Target, a rhodanese domain-containing protein from Saprospirales: MWTKDIKNVRAGTLIDVRYREEFDQCNVPGSVNIPWDLHLYYLDELMEYPKPLVFFCEEGYRSGLVALSLQTLGFEEVYNGGCWLDVLNELEADVLTAA

Starting minibinder, 69 residues: SVSRLKKLSRAQVEEVKRQLRQMIQGLKEDKAKPVSKEESERLDAFADLFERKLERLYRAQQALAAANN

Predicted complex (target, then binder):
């Protein structure tokens, strides 16, 4: 499931919650890799990253768990971006249409 | 920090735990995307860690509220 407002992606932080092996093979350039099952160890960093925080993975389920977790803990501007390929395509479309 | 995080009621804590378990069960039962034994164990470990952290934060928030009264 896609985030409702992707156009703030460049101002914020793109976080790939796939495992390191998946991220190392191919990823959205400029994104940060925080594997979904480790994100609770990165709460201080996540509080400091520029907002919005957009989480994505292969199909959106792992990033949905992360988004739910952080929203529950009180994080604002946290979104489930879904599939990393769809995020990449949205970024490329924005570049082609941006002024 | 506990003071920077969302204040939750006991009912909200239990609802979040329920939602987490439902999402994890859905991932384990997804026939189109079978999970390995290792992935299933990671999902269970994450749930345990999150629930323990959530309980700890909830209890710390209750203690702060009591101390401020």
């Amino acid at each position: 499931m896609w985030t409702k407002d992707i156009k703030n992606v460049r101002a914020g932080t793109l976080i790939d919650v796939r495992y390191r092996e998946e991220f190392d093979q191919c990823n959205v350039p400029g994104s940060v890799n925080i594997p979904w099952d480790l994100h609770l160890y990165y709460l201080d960093e996540l509080m400091e990253y520029p907002k919005p925080l957009v989480f994505f993975c292969e199909e959106g389920y792992r990033s949905g768990l992360v988004a739910l977790s952080l929203q529950t803990l009180g994080f604002e501007e946290v979104y489930n971006g879904g599939c990393w390929l769809d995020v990449l395509n949205e970024l490329e479309a924005d570049v082609l249409t941006a002024a | 920090s506990v003071s920077r995080l969302k204040k939750l009621s006991r009912a909200q804590v239990e609802e979040v735990k329920r939602q987490l378990r439902q999402m994890i069960q859905g991932l384990k039962e997804d026939k189109a995307k079978p999970v390995s034994k290792e992935e299933s164990e990671r999902l269970d470990a994450f749930a345990d860690l999150f629930e323990r952290k959530l309980e700890r934060l909830y209890r710390a928030q209750q203690a702060l509220a009591a101390a401020n009264n």

The site is a largely nonpolar patch built from target W36, L40, M47, Y61, L65, L68 and L73, bordered by the target's acidic D37, D44, E48 and E59. The binder covers it with two helices, the loop between them and an N-terminal loop. Every structure and every effect on binding here is computed, not measured. Each design is made from the best one so far, called the baseline, and compared with it.

## Design 1

Binder D30, in the connecting loop, lies near the like charge of target E59, while binder E39, in helix 2, hydrogen-bonds to target Y19. Is binding better after D30->N + E39->D, or not?

Prediction: Not better; about unchanged, so the baseline stays. N30 has no lasting contact, the shorter D39 only grazes target Y19, and binder R42 gains a salt bridge to target D37. Gains and losses may cancel.

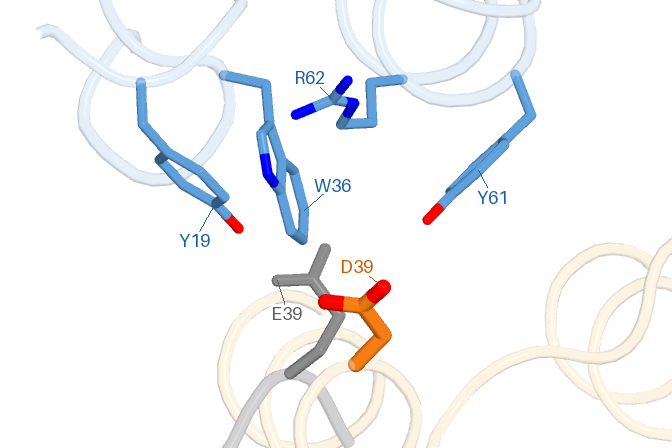
E39->D near target Y19, W36, Y61 and R62, with the old side chain gray, the new one orange and target residues blue. Dashes in these pictures mark polar contacts in a single prediction; only those that persist from model to model count as bonds in the text.

## Design 2

Binder F50, in helix 2, rests against target L40, S69, T72 and L73. Does F50->Y improve binding?

Prediction: No, it's roughly neutral and is not kept. Tyrosine still meets target L40 and adds a hydrogen bond to target S69, which perhaps offsets the lost packing against target T72 and L73.

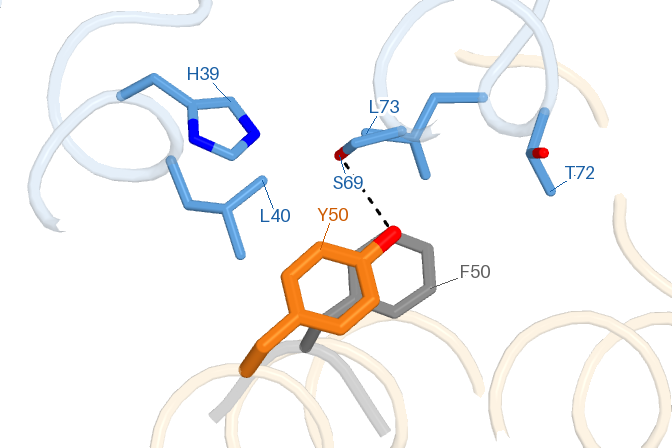
F50->Y among target L40, S69, T72 and L73.

## Design 3

Binder M23, in helix 1, covers target G64, L65 and L68, and binder R42, in helix 2, leans on target Y19. Does M23->G + R42->A push affinity up or down?

Prediction: Down. The binder has no reliable placement. Both changes strip away contacting side chains, and glycine may also loosen the helix, but their effects cannot be separated.

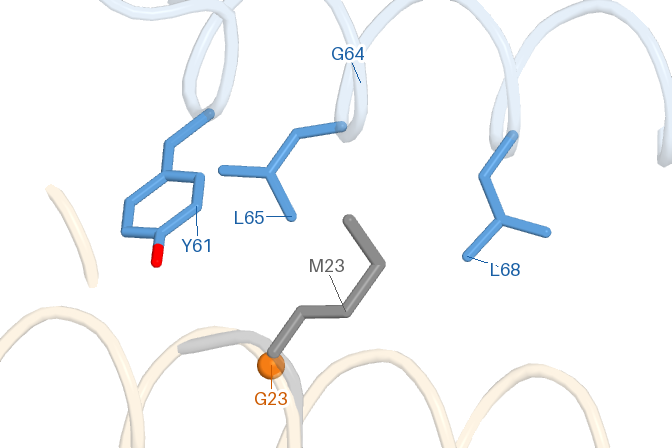
M23->G laid onto the baseline pose, beside target G64, L65 and L68.

## Design 4

Binder M23 lies across target G64, L65 and L68, while binder L43, in helix 2, meets target W36. Were the binder to carry M23->Y + L43->M, how would it fare?

Prediction: Likely on par with the baseline, which stays. Y23 keeps methionine's partners and reaches target W2, while M43 trades target W36 for Y61. Binder L5, K33 and L49 lose some packing, possibly cancelling any gain.

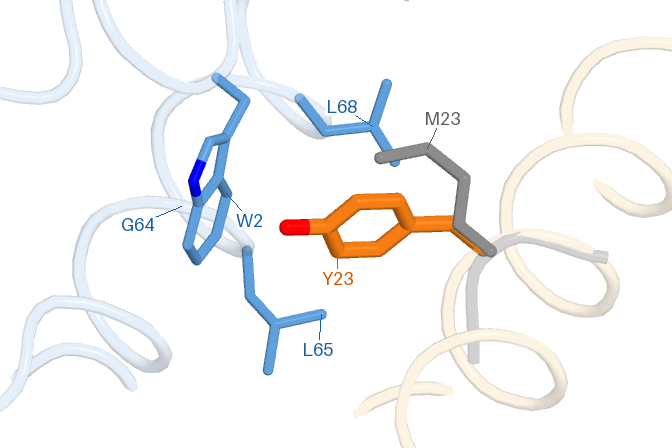
M23->Y near target W2, G64, L65 and L68, with the old binder laid onto the new pose.

## Design 5

Binder L20, in helix 1, only brushes target L65 and L68. Is binding better after L20->V, or not?

Prediction: Not better; about the same, and leucine stays. Valine makes no steady contact, but there seems to be little to lose here.

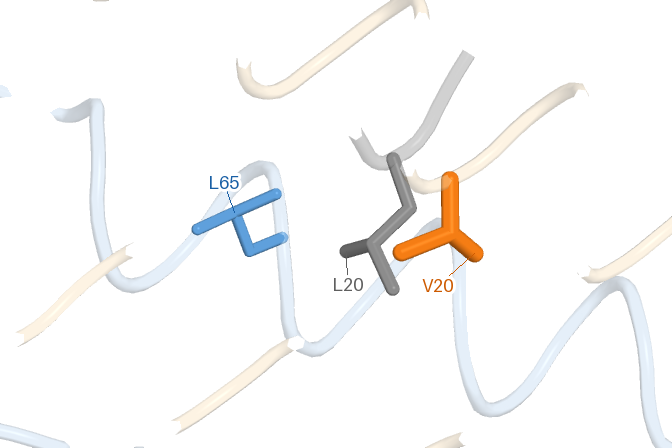
L20->V beside target L65.

## Design 6

In helix 2, binder F46 sits against target W36, H39 and L40, and binder F50 against target L40, S69, T72 and L73. Does F46->H + F50->I improve binding?

Prediction: No, it makes binding worse, and the pose is uncertain. Histidine is more polar than phenylalanine and isoleucine lacks its broad face, so either could suit this nonpolar surface poorly.

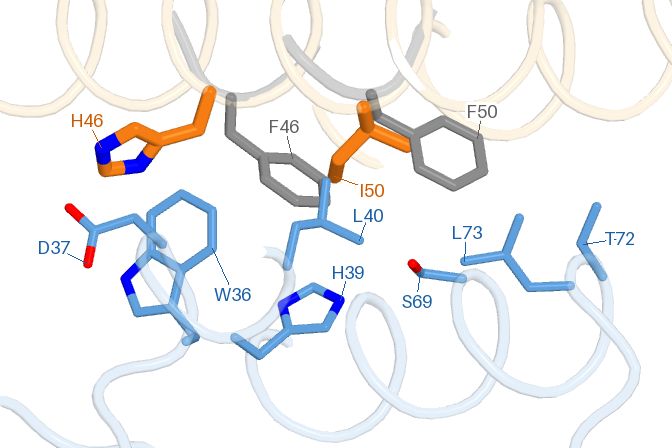
F46->H + F50->I laid onto the baseline pose, near target W36, H39, L40, S69 and L73.

## Design 7

Does F46->V alone, replacing the ring that meets target W36, H39 and L40, move affinity up or down?

Prediction: Down. No dependable pose emerges. This change isolates position 46 and suggests that valine is too short to fill the ring's space; it is also less suited to a helix.

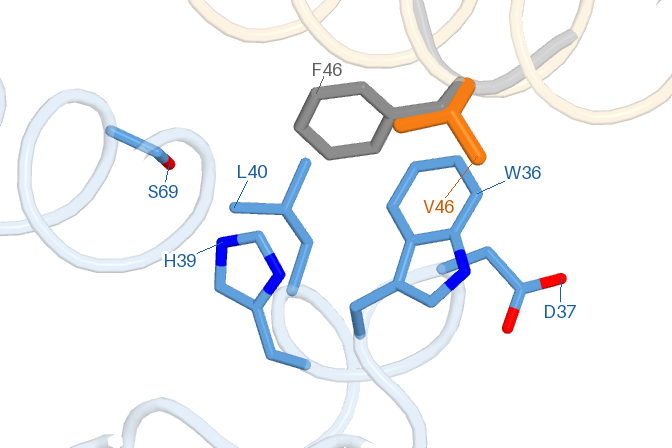
F46->V laid onto the baseline pose, near target W36, H39 and L40.

## Design 8

Binder L27, in helix 1, touches target Y61 and L65. Were the binder to carry L27->M, how would it compare with the baseline?

Prediction: Likely better, and this becomes the baseline. Methionine touches the same target residues, so the contacts do not explain the gain. Its flexible, unbranched chain may simply fit them more comfortably.

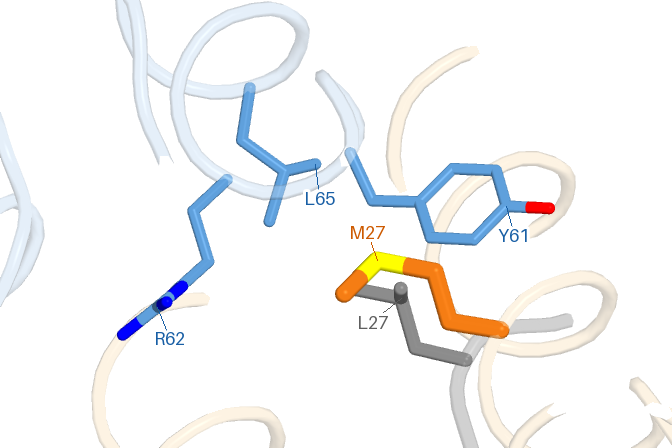
L27->M beside target Y61, R62 and L65.

## Design 9

Binder F50 now contacts target L40, S69 and T72. Is binding better after F50->L, or not?

Prediction: It's worse, and the binder cannot be placed with confidence. Since tyrosine is tolerated and leucine is not, the position appears to need an aromatic ring more than hydrophobicity alone.

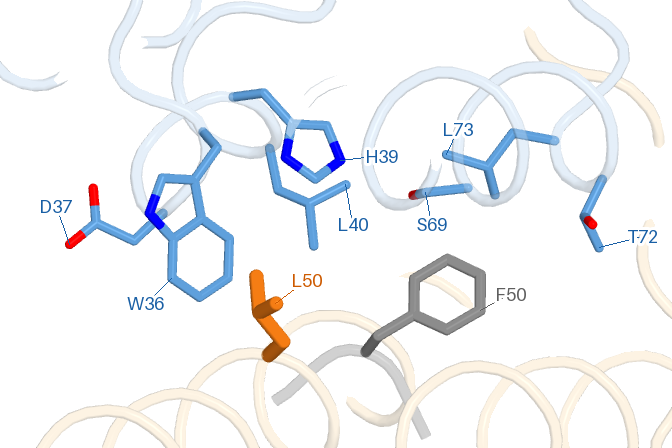
F50->L near target L40, S69, T72 and L73.

## Design 10

Binder L49, in helix 2, shares target L40 with binder F50, which also meets target S69 and T72. Does L49->V + F50->Q improve binding?

Prediction: No, it makes binding far worse, with no trustworthy pose. Shortening one side chain and making its neighbor polar probably uncovers target L40, though neither change is tested alone.

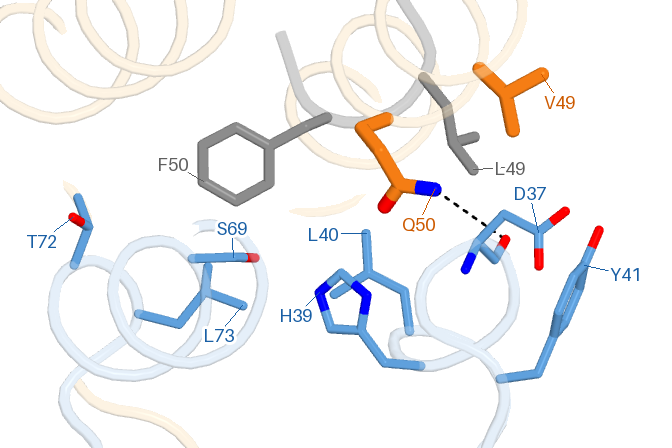
L49->V + F50->Q near target L40, Y41, S69 and T72.

## Design 11

Binder M27 lies against target Y61 and L65. Does M27->I push affinity up or down?

Prediction: Down, by a lot. The pose is unresolved. Leucine, methionine and isoleucine are all nonpolar and similar in size, so shape is the likely cause: only isoleucine branches right beside the backbone.

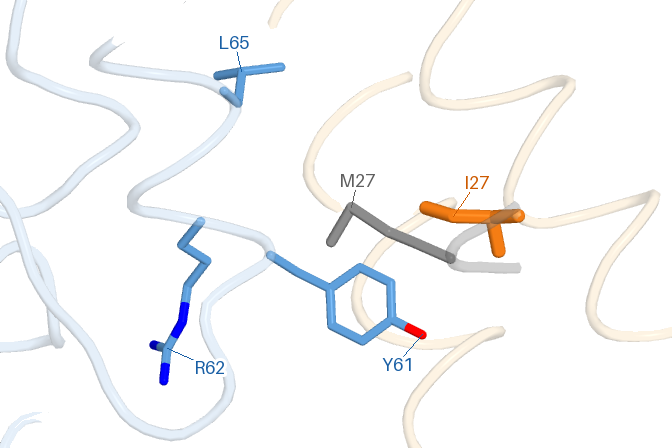
M27->I beside target Y61, R62 and L65.

## Design 12

Binder S1, at the tip of the N-terminal loop, just skims target M47. How would a binder carrying S1->N fare?

Prediction: Likely level with the baseline, which stays. Asparagine makes only glancing contact with target D44 and M47, probably too little to matter.

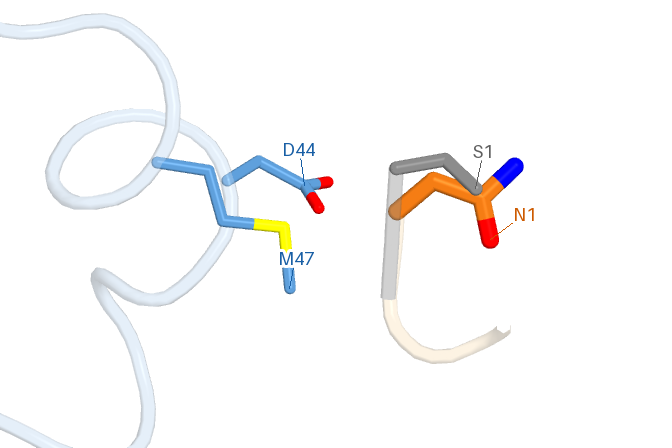
S1->N near target D44 and M47.

## Design 13

Binder L5, in the same loop, rests on target L73. Is binding better after L5->Y, or not?

Prediction: Far better, yes, and the change joins the baseline. Tyrosine settles against target L43 and M47, and binder R4 gains a salt bridge to target D44. The larger ring plausibly anchors the loop along this target helix.

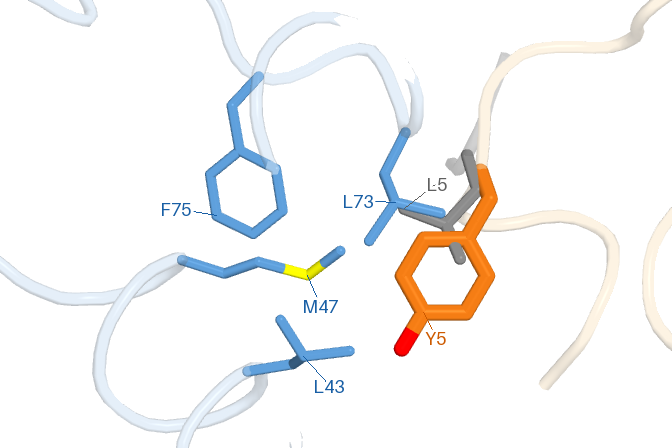
L5->Y among target L43, M47, L73 and F75.

## Design 14

Binder K33, in the connecting loop, forms a salt bridge with target E59. Binder R42 forms one with target D37, hydrogen-bonds to target Y19 and leans on target Y19 and W36. Does K33->Q + R42->E improve binding?

Prediction: No, it makes binding far worse. Q33 still touches target E59 and E42 hardly reaches target Y19. Both salt bridges vanish, and binder F46 and L49 lose target L40. Giving up positive charges and adding a negative one likely suits this acidic rim badly.

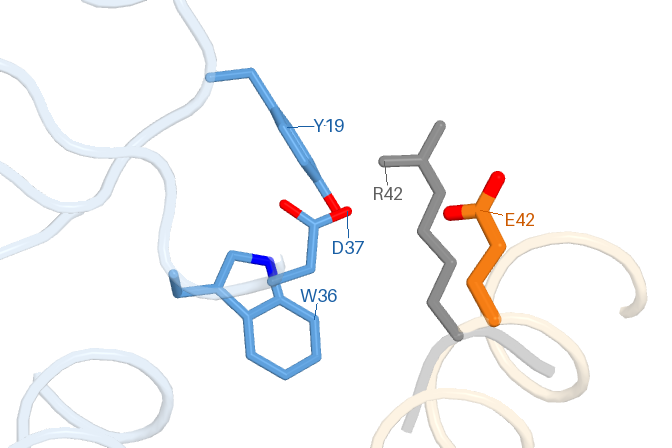
R42->E near target Y19, W36 and D37.

## Design 15

Binder R4, in the N-terminal loop, pairs with target D44 and lies along target M47. Does R4->A send affinity up or down?

Prediction: Down. Alanine cannot form the salt bridge and scarcely reaches target M47, suggesting that arginine's charge, length or both help hold the loop.

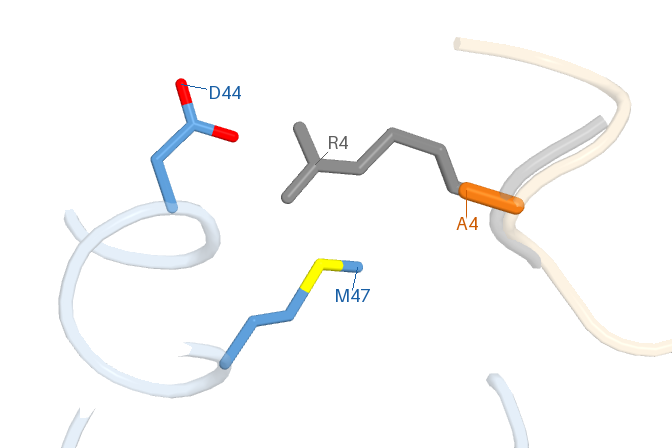
R4->A near target D44 and M47.

## Design 16

Further along that loop, binder K6 makes a backbone-to-backbone hydrogen bond with target L73 and touches target G74, while binder L8 grazes target T72. Were the binder to carry K6->A + L8->E, how would it fare?

Prediction: Likely far worse than the baseline, with no settled pose. Alanine could still make the backbone bond and L8 has little contact to lose, so the contacts leave this drop unexplained.

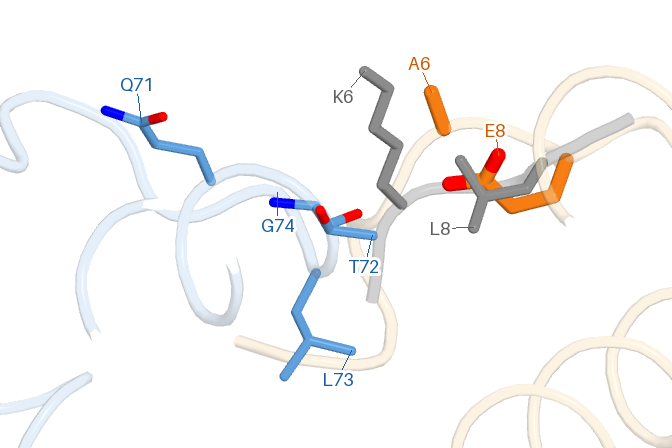
K6->A + L8->E laid onto the baseline pose, beside target Q71, T72, L73 and G74.

## Design 17

Binder L8 has only faint contact with target T72. Is binding better after L8->K, or not?

Prediction: It's worse. Lysine presses against target T72 and hydrogen-bonds to its backbone, but binder Y5 leaves target L43 and M47 for L73, and binder R4 loses its bridge to target D44. Leucine may help position the loop in a way a charged residue does not.

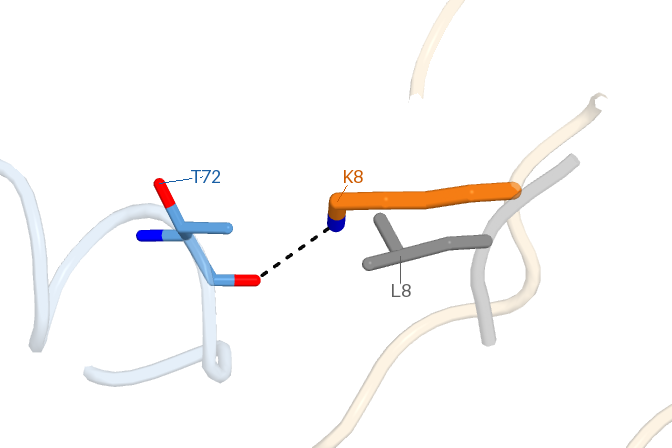
L8->K beside target T72.

## Design 18

Binder M23 covers target G64, L65 and L68, and binder E39 hydrogen-bonds to target Y19. Does M23->F + E39->M improve binding?

Prediction: Yes, and both changes are kept. F23 retains methionine's partners and extends to target M1 and W2, while M39 exchanges the hydrogen bond for packing against target W36. Other contacts shift, with binder L20 and F46 taking over target L65 from binder M27. Broader nonpolar burial may explain the gain, but neither change can be credited alone.

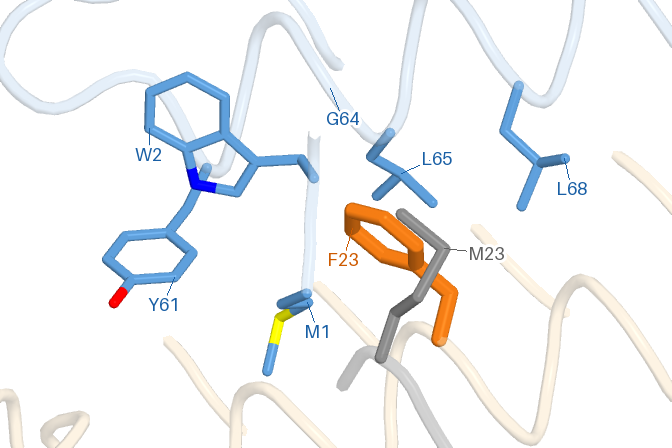
M23->F among target M1, W2, G64, L65 and L68.

## The best design

The best design carries L5->Y + M23->F + L27->M + E39->M and is predicted to bind far better than the start, with a confidently modelled interface.

Its sequence: SVSRYKKLSRAQVEEVKRQLRQFIQGMKEDKAKPVSKEMSERLDAFADLFERKLERLYRAQQALAAANN

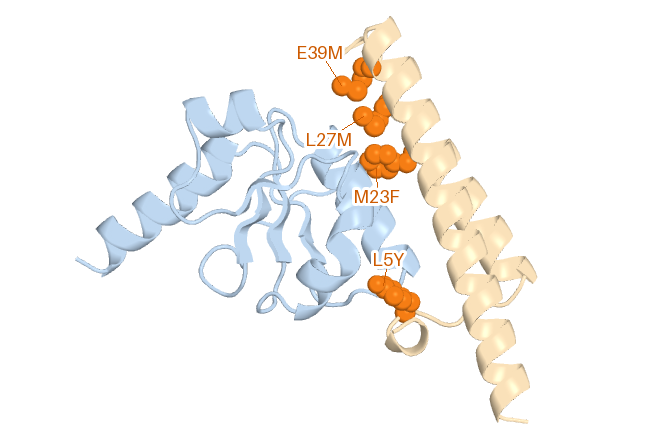
The final complex, with the target pale blue, the binder pale orange and the side chains that differ from the start as orange spheres.

## What does this target want from a binder?

The predictions favor aromatic rings at binder positions 46 and 50, over target W36, L40 and S69. Tyrosine is tolerated at 50, but every design with a smaller side chain at either position does worse. In helix 1, they favor methionine at 27, beside target Y61, over leucine and especially isoleucine. Position 23 accepts large side chains above target G64, L65 and L68, and phenylalanine there is favored in combination with methionine at 39.

In the N-terminal loop, the predictions favor tyrosine at 5 against target L43 and M47, and arginine at 4 within reach of target D44 or E48. They also favor keeping binder K33 and R42, judged together, opposite target E59 and D37. The modest changes tried at binder positions 1, 20 and 30 appear to matter little.

The things to avoid, by these predictions, are shrinking the central rings, branching next to the backbone at 27, placing a charge at 8, and removing or reversing the positive charges that face the target's acidic rim.